The target is Sigma-B regulation protein RsbU (phosphoserine phosphatase) from Cohnella.

Target sequence: MSAPVTNDGYGGVSTVGRLLLMQDDLIQEADEAFCRLFGFTPHALTGIRFESILTRASQILYQLHFSPSLRLNGKVEEGRFTLKSGRAETVKIVVAAIAIQEGNEACYELLICQDR

Starting nanobody, numbered sequentially along the chain: QVQLVESGGGSVQAGGSLRLSCAASGNVSSLFNMGWFRQGPGKEREGVASIILKFRYAYYTDSVKGRFTISQDNAKNTIYLQMNSLKPEDTAMYFCAGSSSLSRGYLDESDYDYWGRGTQVTVSS

The predicted pose of the binder on its target:
């Protein structure tokens, strides 16, 4: 399975974080960029639900629209949420998601950047 | 609506390098992603690499990972495919493709709406 690579063409640091979610939206993997961008350690994220790191309002939007659309269509180009960062700050984010096959498992890959 | 024009194809010996370019014109603000597909002699077209323009997020098929690099120049509405360590099996017509929507698995050609005419890459042993 190909690992994603982000690059600004000049050796810049990635501004996009990646999460791999399994069924029931449990985080299985967070890449280095996500952890750096949003102040998490990888151990803090593995095994928790993605919605648990969103604000309450964003949890509702995620479950009401984003998650059902992702499950139905296998992709969502844009969701806007507020993340509770690992630095105890709220951060506005933009999320795209796509269903992928990781080995024998179906899962969701989320691409996440700050909404500036 | 969107026109895609490839360039940079040619012939090279195994181990060599080529850089493909794809310039987009027309309603380019509608593009969400772009990518490269290829079709070898007698084979079905297959995905090579794609980039989600907003996120600058690149995805590669396994057979080219580590050898090919896709990049973008937003000022020129152009993507590139730097192909290094070329092998005879990379011989194919290379097509630029674009879409206003995300592609499932990043490289599902049925999710791409716009296609270039292709540029030939020939790698001799």
């Amino acid at each position: 399975m190909s690992a994603p690579v982000t690059n600004d063409g000049y050796g810049g640091v990635s501004t996009v974080g990646r999460l791999l979610l399994m069924q029931d939206d449990l985080i299985q993997e967070a890449d280095e960029a996500f952890c750096r961008l949003f102040g998490f350690t990888p151990h803090a994220l593995t095994g928790i639900r993605f919605e648990s790191i969103l604000t309450r309002a964003s949890q509702i939007l995620y479950q009401l629209h984003f998650s059902p659309s992702l499950r139905l269509n296998g992709k969502v180009e844009e969701g806007r949420f507020t993340l509770k960062s690992g630095r105890a700050e709220t951060v506005k984010i933009v999320v795209a998601a796509i269903a992928i096959q990781e080995g024998n498992e179906a899962c969701y890959e989320l691409l996440i950047c700050q909404d500036r | 609506q969107v026109q895609l024009v490839e360039s940079g194809g040619g012939s090279v010996q195994a181990g060599g390098s080529l850089r493909l370019s794809c310039a987009a014109s027309g309603n380019v603000s509608s593009l969400f992603n772009m990518g490269w597909f290829r079709q070898g002699p007698g084979k079905e077209r297959e995905g090579v690499a794609s980039i989600i323009l907003k996120f600058r997020y690149a995805y590669y098929t396994d057979s080219v990972k580590g050898r090919f690099t896709i990049s973008q120049d937003n000022a020129k509405n152009t993507i590139y495919l730097q192909m290094n360590s070329l092998k005879p099996e990379d011989t194919a017509m290379y097509f630029c493709a674009g879409s206003s929507s995300l592609s499932r698995g990043y490289l599902d050609e049925s999710d791409y709406d716009y296609w270039g005419r292709g540029t030939q890459v020939t790698v001799s042993s």

All structures and outcomes are computed rather than measured, so every verdict on binding is a prediction from a modeled interface.

## Variant 1

Problem: How does the starting nanobody fare with F32→Y in CDR1 and S103→P, Y106→H and D111→E in CDR3?

Solution: The set is predicted to stabilize the complex and becomes the parent sequence for further changes. Y32 still packs against target E77 and adds a hydrogen bond to its backbone. H106 keeps contact with target I98 and a hydrogen bond to target E109, while P103 and E111 make little or no contact. Binder Y59 gains a hydrogen bond to target E109, and binder S101 loses one to target K75. No single change can take the credit.

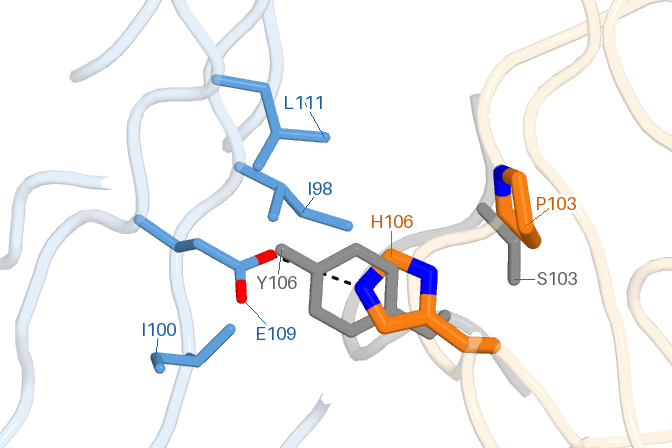
Y106→H and S103→P near target I98 and E109, with old side chains gray, new ones orange and target residues blue. Here and below, any dashes link polar atoms that lie close in one sampled model; the description keeps to bonds found in a majority of the models.

## Variant 2

Problem: What do R104→T and L107→R, both in CDR3, do?

Solution: The variant ranks lower and is dropped. R104 lies against target K75 despite their like charges, whereas the shorter threonine touches target I98 instead. Position 107 has no steady contact either way, so losing arginine's reach is the likelier cause.

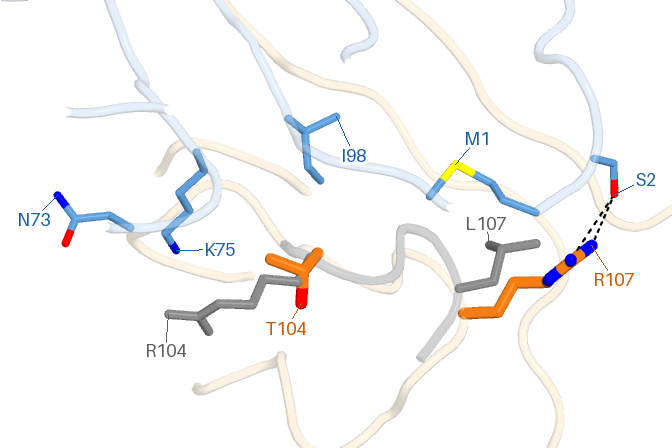
R104→T and L107→R with target N73, K75 and I98.

## Variant 3

Problem: What follows from Y32→S, F55→W and Y59→N in CDR1 and CDR2, plus P103→G in CDR3?

Solution: They are predicted to be very damaging, leaving no reliable binding pose. In the parent sequence, F55 rests on a hydrophobic target patch including V16, V94, A96, L111 and C113, while the tyrosines bond to target E77 and E109. Tryptophan may crowd the patch, and the small replacements may fall short of their partners.

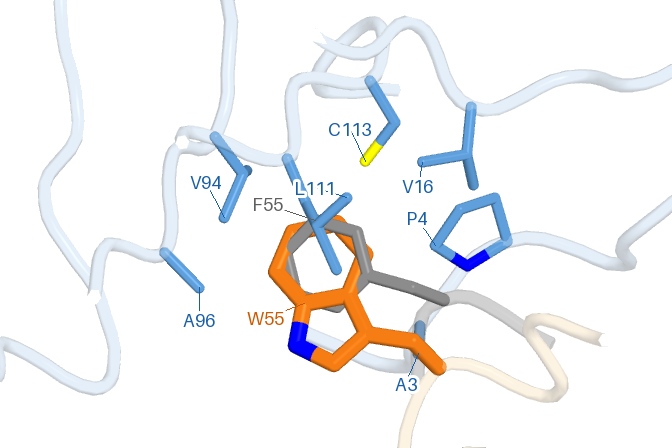
F55→W with target V16, V94, A96, L111 and C113.

## Variant 4

Problem: Do Y32→F and R104→P help or hurt?

Solution: They are expected to hurt, and the pose shifts. Phenylalanine still packs against target E77 but lacks the hydroxyl for a hydrogen bond. P104 touches target I98 in place of K75. Binder L102 also stops packing against target K75, although binder S101 regains its bond there.

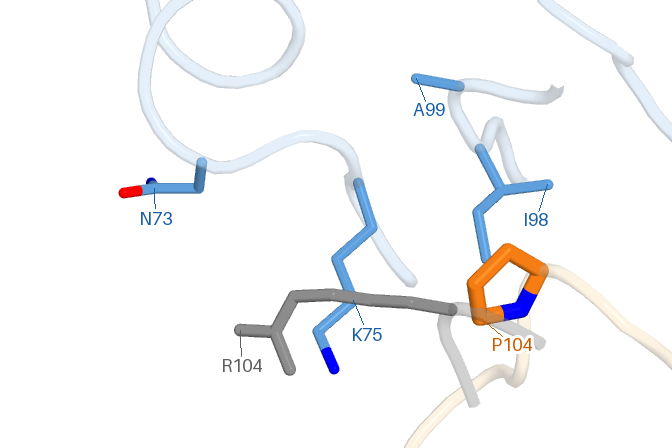
R104→P with target N73, K75 and I98.

## Variant 5

Problem: How does I52→N in CDR2 fare alongside E109→P in the binder's CDR3?

Solution: This pair ranks higher and is carried forward. Position 52 only grazes target L111 before and after, and binder position 109 makes no steady contact, so the contacts do not explain the gain.

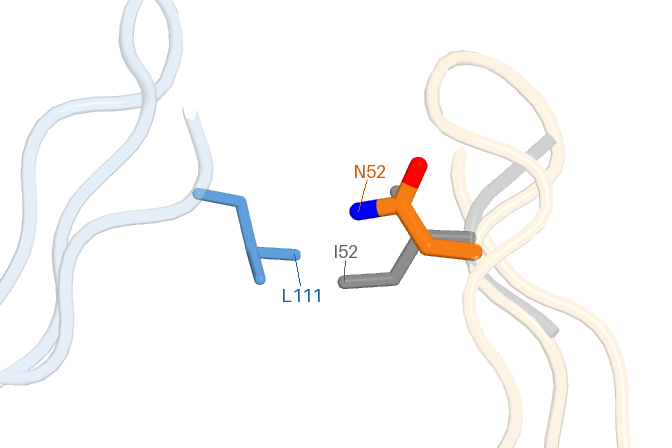
I52→N beside target L111.

## Variant 6

Problem: What is the effect of Y32→R with Y59→N?

Solution: The pair is predicted to destabilize the complex severely, and no pose is trustworthy. Arginine might seem suited to target E77, but Y32 binds that residue through packing and a backbone hydrogen bond. Asparagine may also be too short for Y59's partner, target E109.

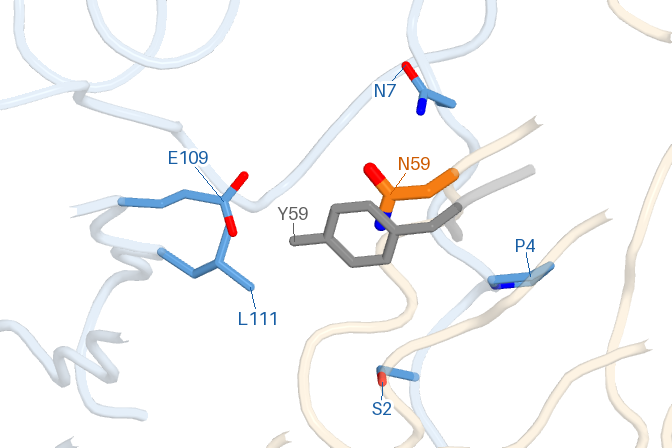
Y59→N with target S2, E109 and L111.

## Variant 7

Problem: Does S100→E in CDR3 make a difference?

Solution: It is predicted to be advantageous and joins the parent sequence. Neither side chain steadily touches the target. However, binder N52 now packs against target L111, and binder K54 no longer lies near the like charge of target R80, suggesting an indirect benefit.

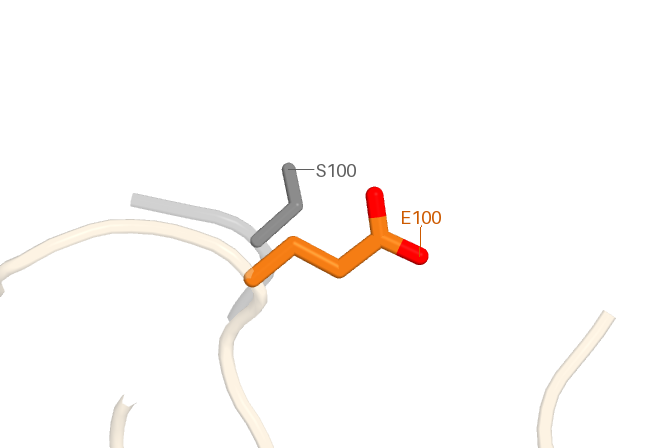
S100→E, with no target residue close enough to be drawn.

## Variant 8

Problem: What happens with Y57→M in CDR2 and L102→P in CDR3?

Solution: The variant ranks far lower, without a dependable pose. Y57 normally covers target P4, V16, R18 and L111. L102 packs against target K75, E77 and I98 and bonds through its backbone to the first two. Methionine lacks the flat ring and proline cannot donate a backbone hydrogen bond, so either could be responsible.

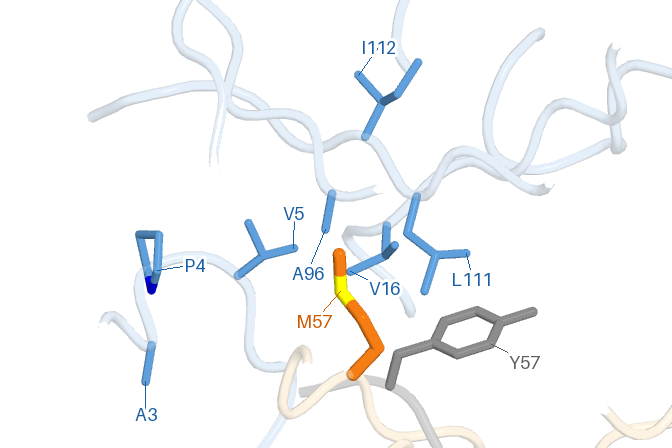
Y57→M with target P4, V16 and L111.

## Variant 9

Problem: How does Y59→R fare on its own?

Solution: It is expected to hurt and is not kept. Arginine forms a salt bridge with target E109, replacing tyrosine's packing and hydrogen bond. But the pose shifts, binder H106 loses its bond to that glutamate, and binder N52 loses its packing on target L111. The charge pair apparently does not repay those losses.

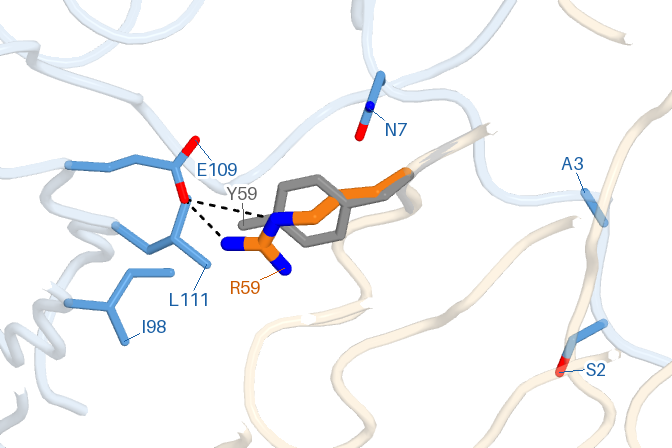
Y59→R with target I98, E109 and L111.

## Variant 10

Problem: What do S101→K and R104→P do in CDR3?

Solution: They are predicted to be highly damaging, and the binder cannot be placed reliably. In the parent sequence, R104 now bonds to the backbone of target N73, which proline's side chain cannot do. Lysine at 101 would also add positive charge near target K75.

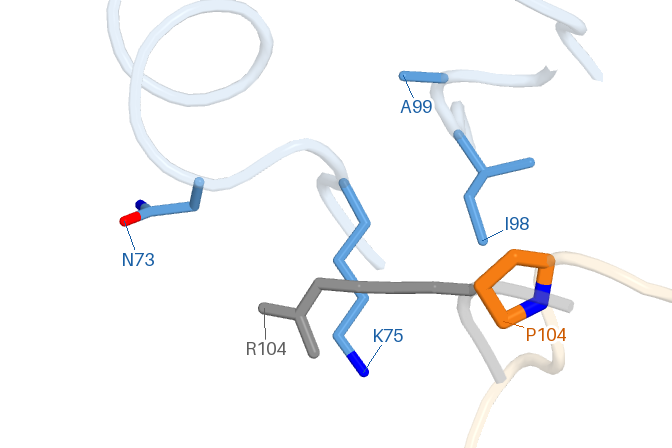
R104→P with target N73, K75 and I98.

## Variant 11

Problem: Where does a variant with Y32→W and S101→E rank?

Solution: It ranks far lower, with no credible pose. Tryptophan lacks the hydroxyl that suits Y32 to the backbone of target E77. S101 brushes both target K75 and E77, so a glutamate could attract one yet repel the other. Their effects cannot be separated.

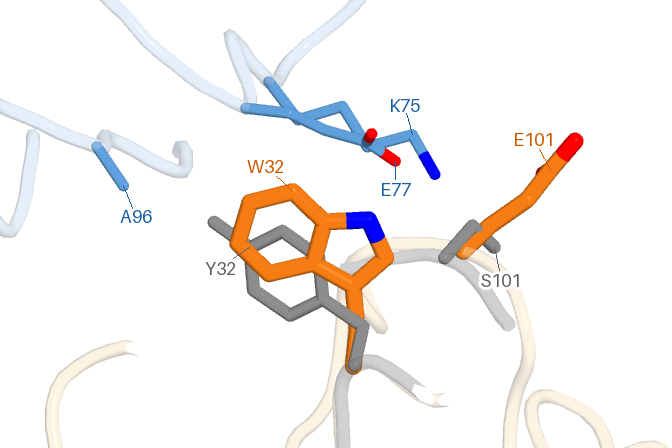
Y32→W and S101→E laid onto the parent sequence's pose, with target K75, E77 and A96.

## Variant 12

Problem: What does Y59→T do?

Solution: It is predicted to destabilize the complex. Threonine keeps a hydroxyl but makes no steady contact, probably because it cannot reach target E109. Binder H106 gains packing against that glutamate, while binder N52 loses its packing against target L111.

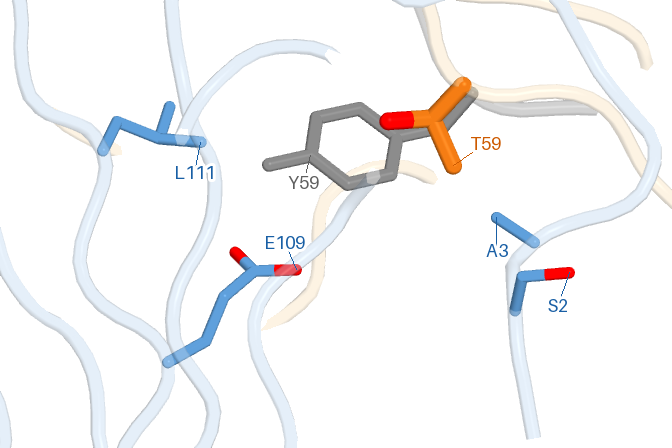
Y59→T with target E109 and L111.

## Variant 13

Problem: How do Y32→S and Y59→N fare together?

Solution: They are expected to hurt badly. S32 only grazes target E77, and N59 leaves target E109 and merely brushes target S2. Both tyrosine hydrogen bonds vanish, and binder N52 and L102 lose packing too. Small polar residues seem unable to span these gaps.

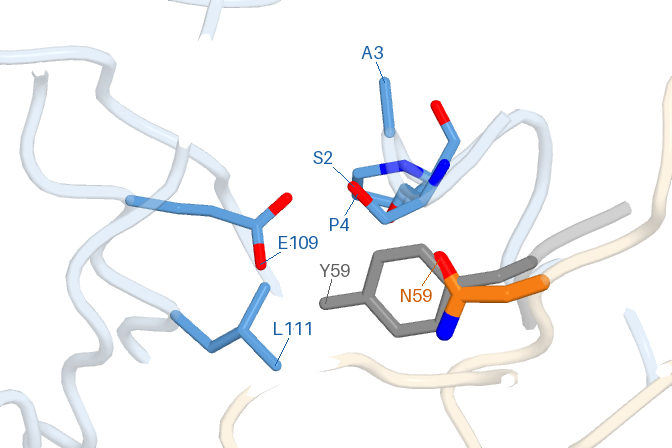
Y59→N with target S2, E109 and L111.

## Variant 14

Problem: What results from Y32→S, A58→G, R104→Y and L107→K, spread across all three CDRs?

Solution: The set ranks far lower and yields no convincing pose. A58 and L107 have little or no target contact to lose. Suspicion falls more on replacing Y32 and R104, which bond to the target backbone at E77 and N73, respectively.

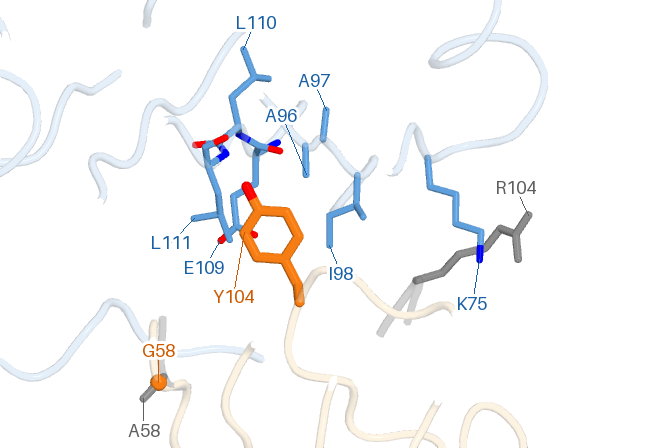
R104→Y and A58→G laid onto the parent sequence's pose, with target K75, I98, E109 and L111.

## Variant 15

Problem: What is the effect of the charge reversal R104→D?

Solution: It is predicted to destabilize the complex greatly, leaving the pose uncertain. Aspartate would complement target K75 in charge, but it is short and cannot donate arginine's hydrogen bond to the target N73 backbone. Reach and hydrogen bonding seem to outweigh charge matching here.

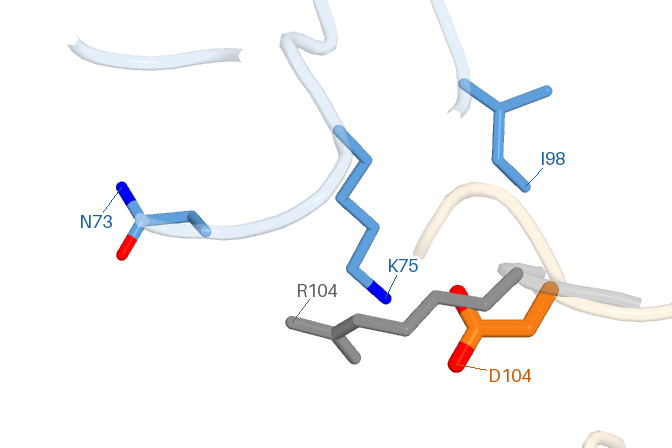
R104→D with target N73, K75 and I98.

## Variant 16

Problem: How does Y57→G fare?

Solution: This change is predicted to be severely damaging, and no reliable pose emerges. Glycine removes the ring covering target P4, V16, R18 and L111 and may loosen CDR2. The result suggests that this packing is central to the interface.

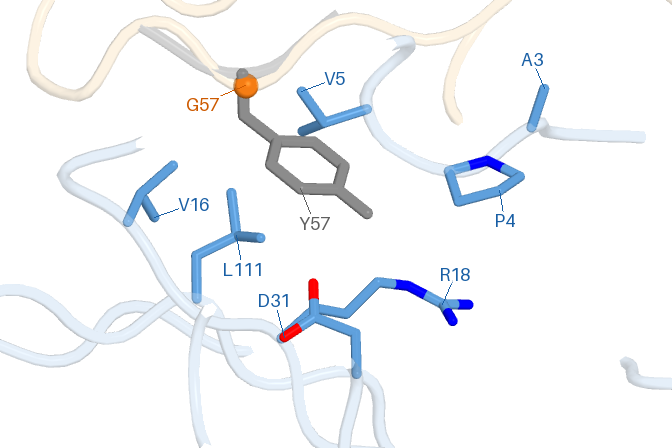
Y57→G laid onto the parent sequence's pose, with target P4, V16, R18 and L111.

## Variant 17

Problem: What does R56→I in CDR2 do?

Solution: It is expected to help and enters the parent sequence. Both residues touch target V16 only lightly, so the contacts offer no clear explanation. An uncharged side chain may sit more comfortably beside the hydrophobic patch.

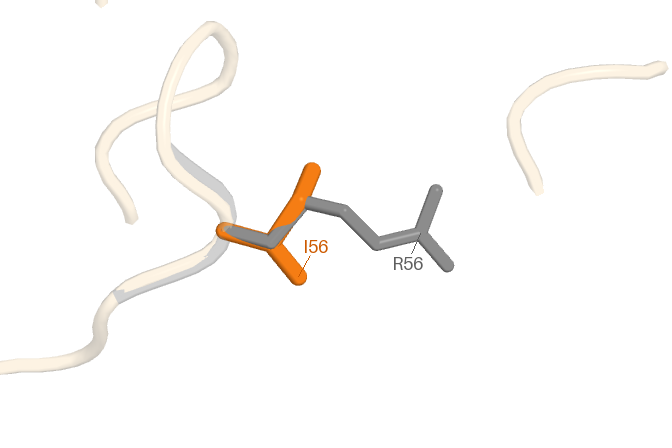
R56→I, with no target residue close enough to be drawn.

## Variant 18

Problem: What comes of Y59→G, S101→F, L102→W and H106→G?

Solution: The variant ranks far lower, with no trustworthy pose. The glycines remove both side chains that bond to target E109. Phenylalanine cannot make S101's current hydrogen bond to target K75, and tryptophan may overfill L102's place among target K75, E77 and I98.

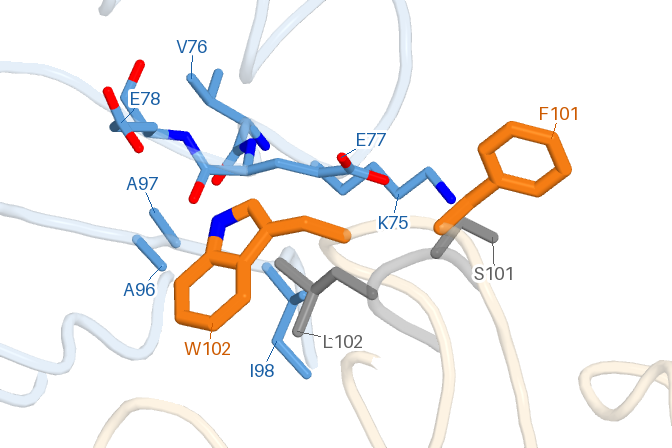
L102→W and S101→F laid onto the parent sequence's pose, with target K75, E77 and I98.

## The final design

Variant 17 is the best overall, ranking far higher than the start with a confidently predicted interface. It carries F32→Y, I52→N, R56→I, S100→E, S103→P, Y106→H, E109→P and D111→E.

Final sequence: QVQLVESGGGSVQAGGSLRLSCAASGNVSSLYNMGWFRQGPGKEREGVASINLKFIYAYYTDSVKGRFTISQDNAKNTIYLQMNSLKPEDTAMYFCAGSESLPRGHLDPSEYDYWGRGTQVTVSS

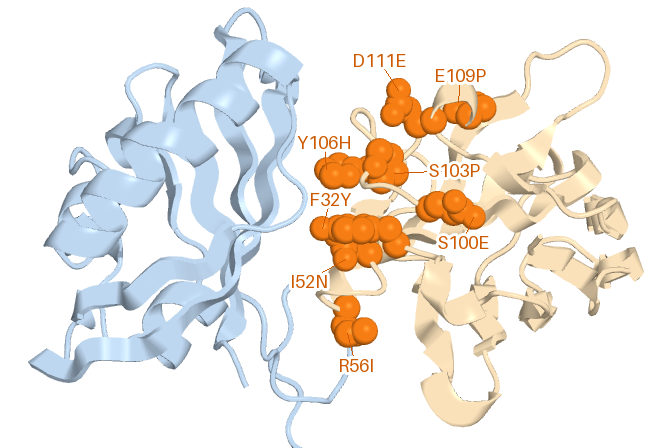
The final complex, with the target pale blue, the binder pale orange and side chains that differ from the start as orange spheres.

## What this target wants

The predictions favor aromatic rings at binder positions 55 and 57, covering the hydrophobic surface around target V16 and L111. At target E109, they favor hydrogen bonds from binder Y59 and H106, with tyrosine preferred to arginine or threonine at 59.

Along the target's N73 to E77 stretch, the favored binder has tyrosine at 32 for packing and a backbone bond, small polar S101, leucine with a free backbone NH at 102, and long, hydrogen-donating R104. Single changes support Y57, Y59 and R104 most directly, while the other preferences rest on contacts and combined changes.

The predictions argue against shrinking these contact residues, adding bulk or proline at them, or choosing replacements by charge alone. They favor keeping this core and tuning its edges, as with E100 and I56.